Researcher: The target is a DUF3006 family protein from Halobacteria, possibly just one domain of it: MSTYTAVVDRIVDGETAVLLLEESDGHDTQLDLPAGDLPTDAQREGAVLTVTLVDGAVTSIQYQPTATHERRESAQKRLDRLSTPLRERNEESADDGAEHDS

The starting design is a nanobody of 117 residues: DVQLVESGGGVVQPGGSLRLSCVASGYVFNIDEMGWYRQAPGKEREKVAHIDNRGNADYADSAKGRFTISRDESKNTVYLQMNSLRPEDTAAYYCRADDKPEGIIYWGQGTLVTVSS

In silico complex, binder last:
Amino acid sequence: MSTYTAVVDRIVDGETAVLLLEESDGHDTQLDLPAGDLPTDAQREGAVLTVTLVDGAVTSIQYQPTATHERRESAQKRLDRLSTPLRERNEESADDGAEHDS
Amino acid sequence: DVQLVESGGGVVQPGGSLRLSCVASGYVFNIDEMGWYRQAPGKEREKVAHIDNRGNADYADSAKGRFTISRDESKNTVYLQMNSLRPEDTAAYYCRADDKPEGIIYWGQGTLVTVSS
């Protein structure tokens, strides 16, 4: 029985979820699953999961909303520290994506 | 947490029938959907049927008209009645249970169905 922290790296064509399983040695292992094999709230880029394997087979996938939020907050704090007021005022175009962390 | 144990697999001739059972044990009160997937050698695992806690069933095209999913009143056991079996139905059949409030999907270990021609 092996338990991994994983992150949804991307959803390809709305059908395939590409997961990165975080190994204890610091390397990530890619696992591709149908997006529908994930809990509904985890079918998004950046979702953090706990994946359990027994004999190489996935036996459970659990969405980790607190860890997802914490990783988003850490990334947002890093962006805020890099985006000084002078740097933001000097950008020629606003970030006009659906959501942005600035 | 939840453990899923499948049973009812076996070897049958084409045109035969099997009934698969999956029992969820452990903390099952949050399980709101259960279903069956299958994986033939060399293929990806595919949905066969799902049933929610209100009895609404959904089937893959390959299963419609031949397979019937049902769930007992305790909602911790799901069945798959498989009729008119074909060699193409040969696969390992896996039970799946969804705990949507906790965001967990569980998988069973599988039961083997062989339809020999």
């Amino acid at each position: 029985m092996s338990t991994y922290t994983a992150v949804v790296d991307r959803i390809v064509d709305g059908e395939t979820a590409v997961l990165l399983l975080e190994e204890s040695d610091g390397h990530d292992t890619q696992l591709d699953l149908p997006a529908g094999d994930l809990p509904t709230d985890a079918q998004r880029e950046g979702a953090v999961l706990t994946v359990t394997l027994v004999d190489g087979a996935v036996t459970s996938i659990q969405y980790q909303p607190t860890a997802t939020h914490e990783r988003r907050e850490s990334a947002q704090k890093r962006l805020d520290r890099l985006s000084t007021p002078l740097r933001e005022r000097n950008e020629e175009s606003a970030d006009d994506g659906a959501e942005h962390d600035s | 947490d939840v453990q899923l144990v499948e049973s009812g697999g076996g070897v049958v001739q084409p045109g035969g029938s099997l009934r698969l059972s999956c029992v969820a044990s452990g903390y099952v009160f949050n399980i709101d959907e259960m279903g069956w997937y299958r994986q033939a050698p060399g293929k990806e695992r595919e949905k066969v049927a799902h049933i929610d806690n209100r009895g609404n069933a959904d089937y893959a095209d390959s299963a419609k008209g031949r397979f019937t999913i049902s769930r007992d009143e305790s909602k911790n056991t799901v069945y798959l009645q498989m009729n008119s079996l074909r060699p193409e139905d040969t696969a390992a059949y896996y039970c799946r249970a969804d705990d949507k409030p906790e965001g967990i999907i569980y998988w069973g270990q599988g039961t083997l169905v062989t339809v020999s021609s």

With each chain numbered sequentially rather than by an antibody scheme, how does the binder sit?

Modeller: The structures and changes in binding here all come from computation, not measurement. The binder's CDR3 lies along a target strand, with backbone hydrogen bonds joining binder G103, I105 and framework residue W107 to target Y63, I61 and T59, respectively. Binder I104 rests against target Q62, and Y106 against target S60. I105 contacts target D37, L38 and P39, while W107 contacts target D37, V58 and T59. Binder R96 hydrogen-bonds to the backbone of target G36 and forms a salt bridge with target D37.

Researcher: With that design as the baseline, does the substitution I105E improve affinity?

Modeller: No, predicted affinity drops sharply. The isoleucine lies against target D37, L38 and P39, whereas the variant cannot be placed reliably. Glutamate plausibly suits this spot poorly, bringing a negative charge to nonpolar side chains and an aspartate.

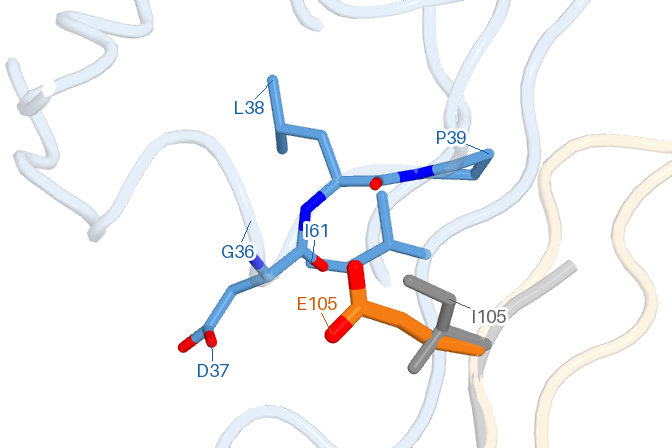
I105E is overlaid on the earlier pose, with the old side chain gray, the new one orange, and target G36, D37, L38, P39 and I61 blue. Throughout, dashed lines are the polar contacts of just the one model drawn; the text counts only contacts that most of the models share.

Researcher: How would binding shift if the binder took on G103N/I105E?

Modeller: It is predicted to weaken greatly. In the baseline, these positions pair with the backbone of target Y63 and I61, but no dependable arrangement emerges for the variant. I105E is already very damaging alone, so this trial says little about asparagine at 103.

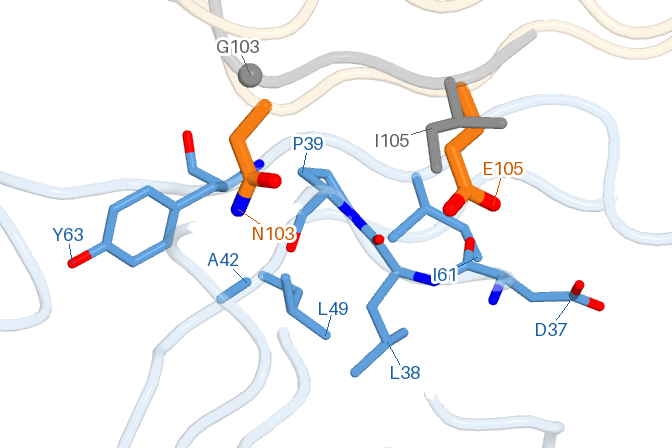
G103N/I105E is overlaid on the earlier pose near target D37, L38, P39, I61 and Y63.

Researcher: Does G103K/I105G make the binder stickier?

Modeller: No, it is modelled as far less sticky, and its placement is uncertain. Glycine removes the side chain that meets target D37, L38 and P39, while lysine adds length and charge where the binder pairs with target Y63. Lost packing is a reasonable suspect, though the effects are not separated.

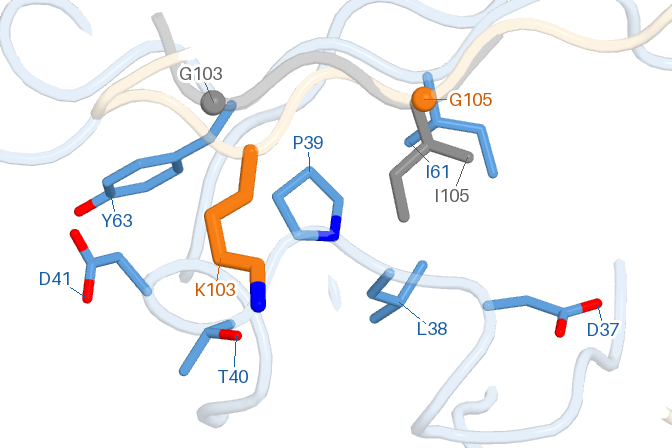
G103K/I105G is overlaid on the earlier pose near target L38, P39, D41, I61 and Y63.

Researcher: Would V28T/E102N be worth keeping?

Modeller: Yes, predicted binding improves, and this becomes the baseline. Binder position 28, in CDR1, has no stable target contact with either residue. Binder E102 only grazes target Q62, and N102 grazes both Q62 and Y63, while binder W107 loses its packing against target V58. Removing a negative charge may help against this acidic target, but the contacts do not explain the gain or assign it to either substitution.

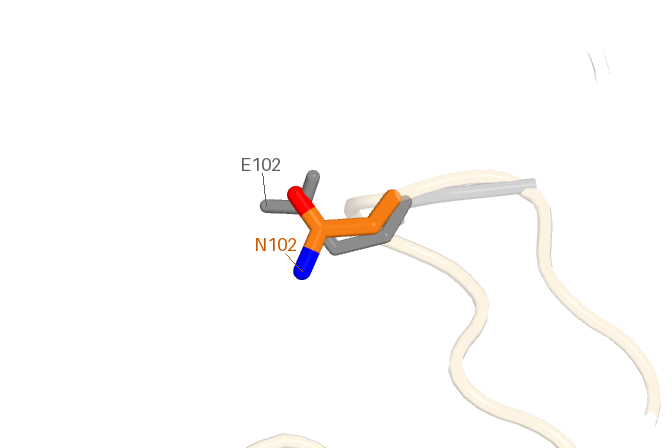
E102N is shown with no target residue close enough to draw.

Researcher: Which binds more tightly, the N102F/G103Y variant or the baseline?

Modeller: The baseline, by a wide predicted margin. There, N102 brushes target Q62 and Y63, and G103 bonds to the backbone of target Y63. With two adjacent aromatic rings, it is unclear where the binder sits. Either ring, or the combination, could be responsible.

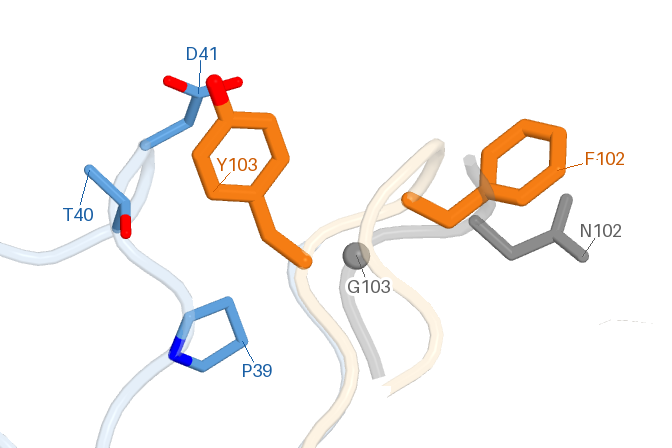
N102F/G103Y is overlaid on the earlier pose near target P39, T40 and D41.

Researcher: Does R96N/I105W improve affinity?

Modeller: No, computed affinity falls steeply. The baseline's R96 bonds to target G36, and I105 fits against target L38 and P39; the variant's contacts are unresolved. Asparagine may be too short to make that bond, and tryptophan too large for that patch.

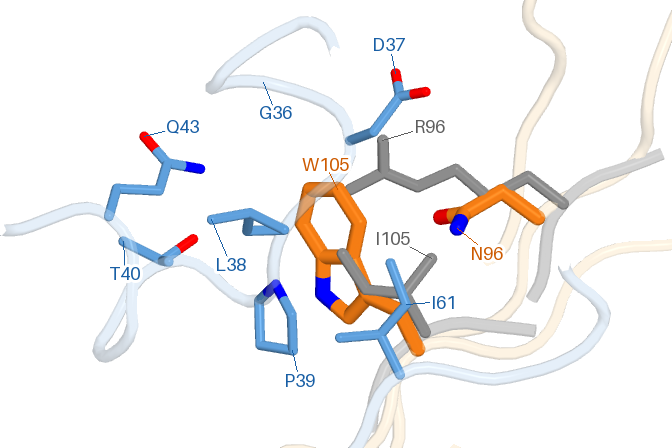
R96N/I105W is shown with target G36, D37, L38, P39 and I61.

Researcher: How would binding shift with R96K?

Modeller: It is expected to weaken. Arginine hydrogen-bonds to the backbone of target G36, which lysine hardly reaches. Both are positive, so the reach and hydrogen-bonding geometry of arginine's guanidinium group seem to matter beyond charge alone.

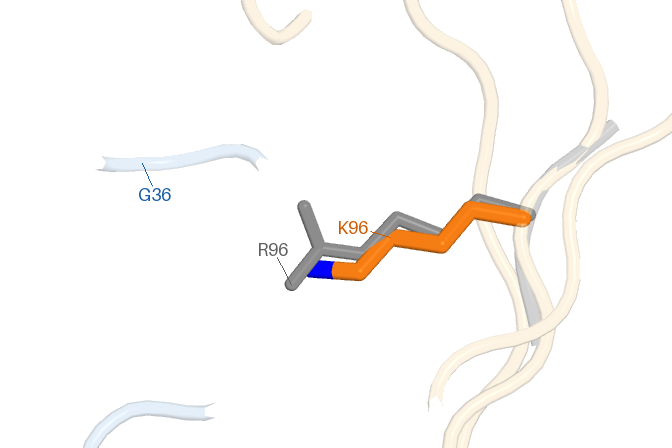
R96K is shown with target G36.

Researcher: Does I105P make the binder stickier?

Modeller: No, it is predicted to be much less sticky, with no settled position on the target. Besides contacting target L38 and P39, binder I105 pairs with the backbone of target I61. Proline lacks an amide hydrogen and constrains the chain, so it probably disrupts that pairing as well as the packing.

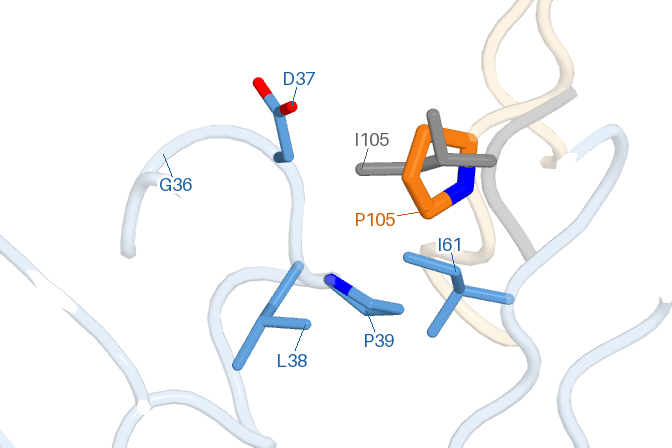
I105P is overlaid on the earlier pose near target G36, D37, L38, P39 and I61.

Researcher: Would N102R/I105S be worth adopting?

Modeller: No, modelled binding declines severely, and the new contacts cannot be read with confidence. N102 only skims target Q62 and Y63, whereas I105 sits against target L38 and P39. Small, polar serine would cover that nonpolar surface poorly, although arginine may contribute to the loss.

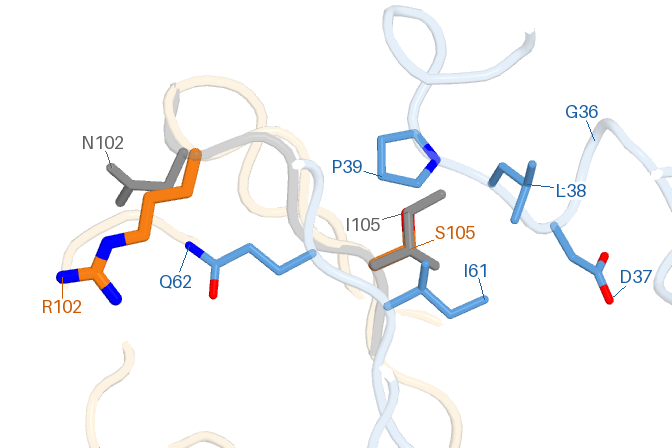
N102R/I105S is overlaid on the earlier pose near target D37, L38, P39, I61 and Q62.

Researcher: Between R96Y/G103F and the baseline, which binds more tightly?

Modeller: The baseline is predicted to bind far more tightly. Its R96 and G103 hydrogen-bond to the backbone of target G36 and Y63, respectively, while the variant finds no convincing placement. Tyrosine lacks arginine's charge and guanidinium group, and since even lysine falls short there, position 96 is a likely source of trouble. The phenylalanine's share is unknown.

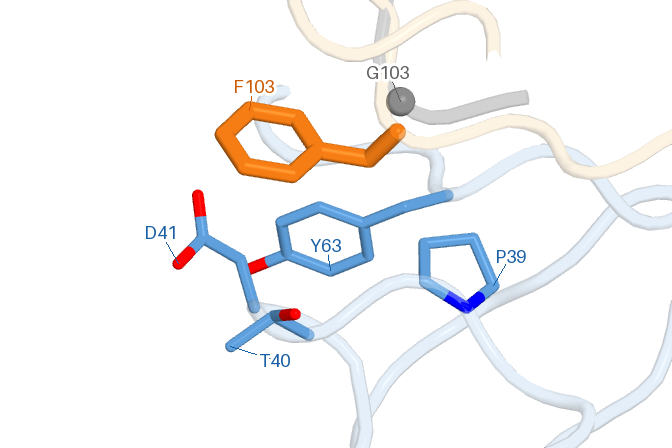
G103F is overlaid on the earlier pose near target P39, T40, D41 and Y63.

Researcher: Does F29G/K100T improve affinity?

Modeller: Yes, predicted affinity improves, and both substitutions join the baseline. Neither binder position 29 in CDR1 nor 100 in CDR3 keeps a persistent contact with the target, before or after. An indirect effect on loop shape is possible, but the contacts offer no explanation.

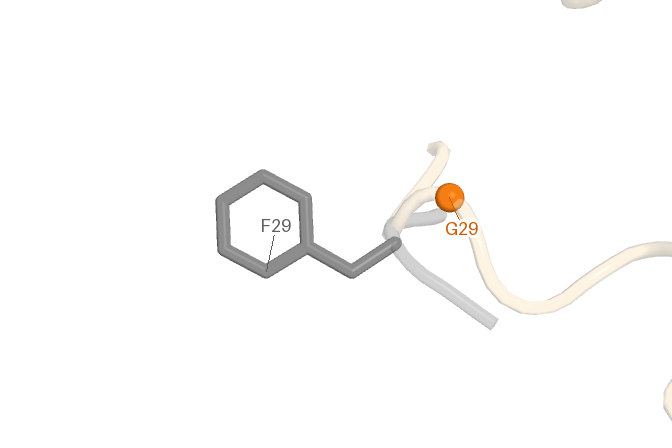
F29G is shown with no target residue near enough to draw.

Researcher: How would binding shift if the binder took on I104R?

Modeller: It is expected to weaken drastically. Isoleucine rests against target Q62, between two binder residues that pair with the target's backbone; with arginine, the fit is too uncertain to describe. A beta-branched side chain favors an extended strand, so a long, flexible, charged replacement may cost both the local packing and support for that pairing.

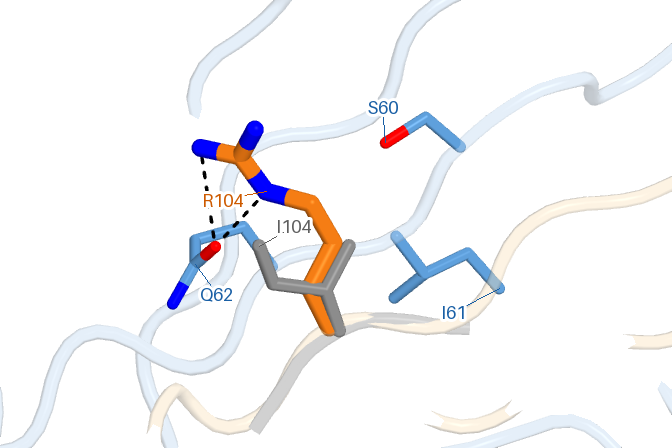
I104R is shown with target S60, I61 and Q62.

Researcher: Does G103L/I105H make the binder stickier?

Modeller: No, it is computed to be far less sticky. Both positions keep their backbone bonds, to target Y63 and I61. Leucine adds packing against target Y63 and P65, and binder N102 gains a backbone hydrogen bond to target Q62. Histidine still meets target P39 and bonds to the backbone of target D37, but loses isoleucine's contact with target L38. That lost nonpolar fit may outweigh the additions, although this trial does not isolate it.

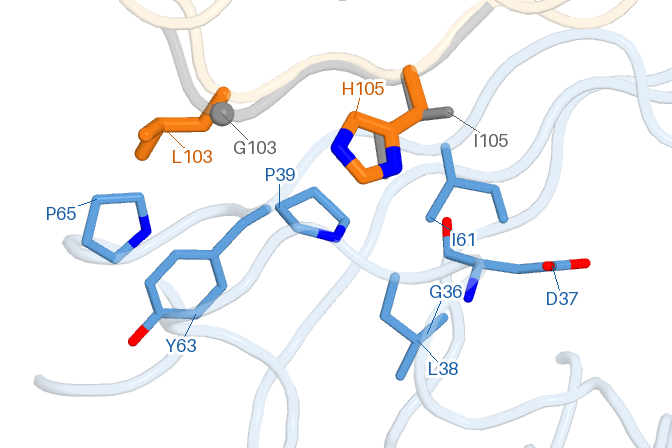
G103L/I105H is shown with target D37, L38, P39, I61, Y63 and P65.

Researcher: Would R96I/G103F be worth keeping?

Modeller: No, predicted binding declines heavily. The baseline's bonds from R96 to target G36 and from G103 to target Y63 give way to an arrangement that cannot be trusted. Isoleucine's side chain cannot donate a hydrogen bond, which fits a need for arginine at 96. Phenylalanine again arrives together with the loss of that arginine, so it cannot be judged separately.

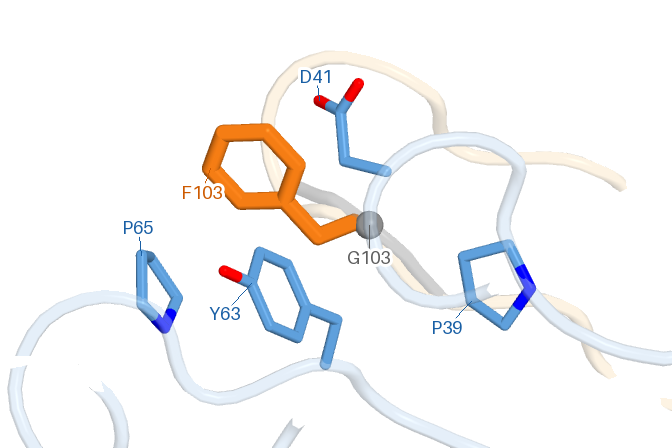
G103F is shown with target P39, D41, Y63 and P65.

Researcher: Compare N102M/I105M with the baseline: which binds more tightly?

Modeller: The baseline does, by a large computed margin. Its N102 lightly touches target Q62 and Y63, and its I105 meets target L38 and P39, but neither methionine can be located reliably against the target. Methionine is nonpolar too, so position 105 may need isoleucine's branched shape as well as its hydrophobicity. The substitution at 102 could also be at fault.

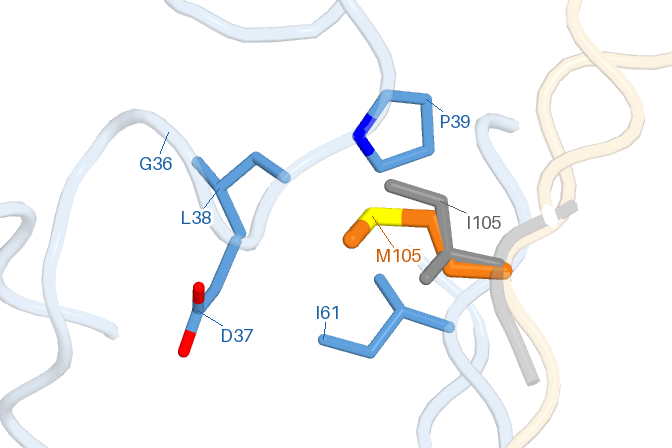
I105M is shown with target G36, D37, L38, P39 and I61.

Researcher: Does M34V/Y106S improve affinity?

Modeller: Yes, modelled affinity improves, making this the baseline. Binder position 34 in CDR1 has no lasting target contact either way. Y106 lies against target S60, whereas the smaller serine only brushes target T59 and S60. Packing against target D37 also passes from binder W107 to binder I105. The strand may settle a little differently, but the contacts do not clearly explain the gain, and neither substitution can take the credit alone.

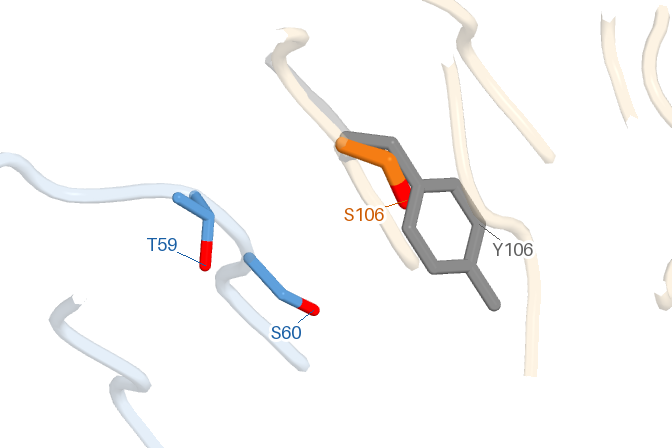
Y106S is shown with target T59 and S60.

Researcher: How would binding shift with G103Y alone?

Modeller: It is predicted to strengthen, and the substitution is kept. Tyrosine preserves glycine's backbone bond to target Y63 and adds packing against target Y63 and P65, whose rings plausibly suit an aromatic partner. Binder N102 gains a backbone hydrogen bond to target Q62, while binder I105 loses its packing against target D37. The earlier loss with N102F/G103Y may therefore reflect the phenylalanine, although the baseline differs too.

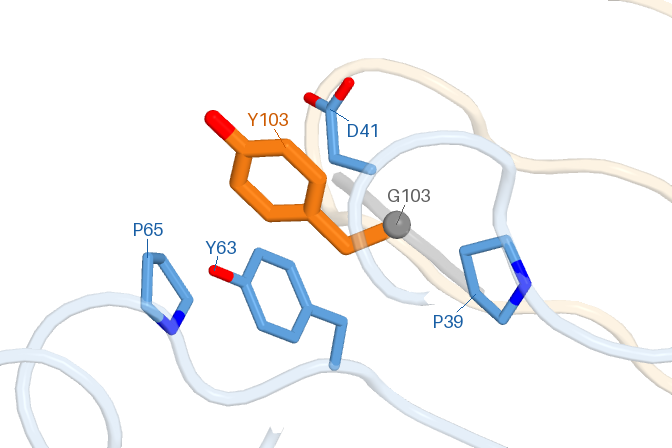
G103Y is shown with target P39, D41, Y63 and P65.

Researcher: Which design is best overall?

Modeller: The one carrying V28T/F29G/M34V/K100T/E102N/G103Y/Y106S. It is predicted to bind far better than the starting design, with a confidently modelled interface. Its sequence is: DVQLVESGGGVVQPGGSLRLSCVASGYTGNIDEVGWYRQAPGKEREKVAHIDNRGNADYADSAKGRFTISRDESKNTVYLQMNSLRPEDTAAYYCRADDTPNYIISWGQGTLVTVSS

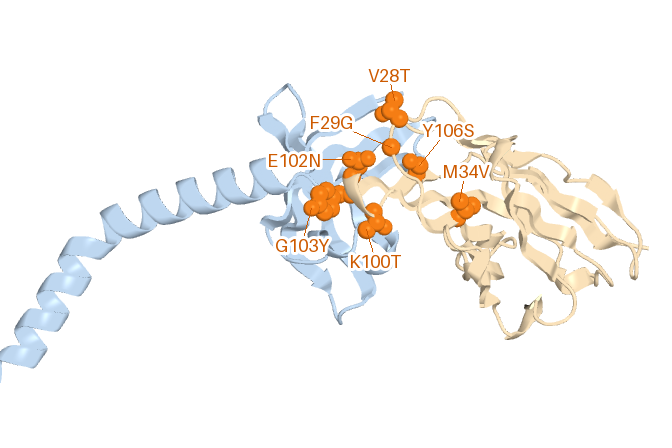
The final complex is shown with the target pale blue, the binder pale orange, and side chains that differ from the start as orange spheres.

Researcher: What does this target want from a binder?

Modeller: The predictions favor an extended strand in which binder positions 103, 105 and 107 pair with the backbone of target Y63, I61 and T59. Along it, they favor tyrosine at 103 against target Y63 and P65, isoleucine at 104 against target Q62, and isoleucine at 105 against target L38 and P39. Arginine is preferred at 96, where it bonds to target G36 and, like binder framework residue R45, forms a salt bridge with target D37. Small polar residues are accommodated at 102 and 106, though neither is tested alone.

The predictions argue against replacing R96, even with lysine, and against arginine at 104. Above all, they favor keeping a branched, nonpolar side chain at 105: glutamate and proline are each very damaging alone, and every variant that gives up that isoleucine is predicted to bind far worse.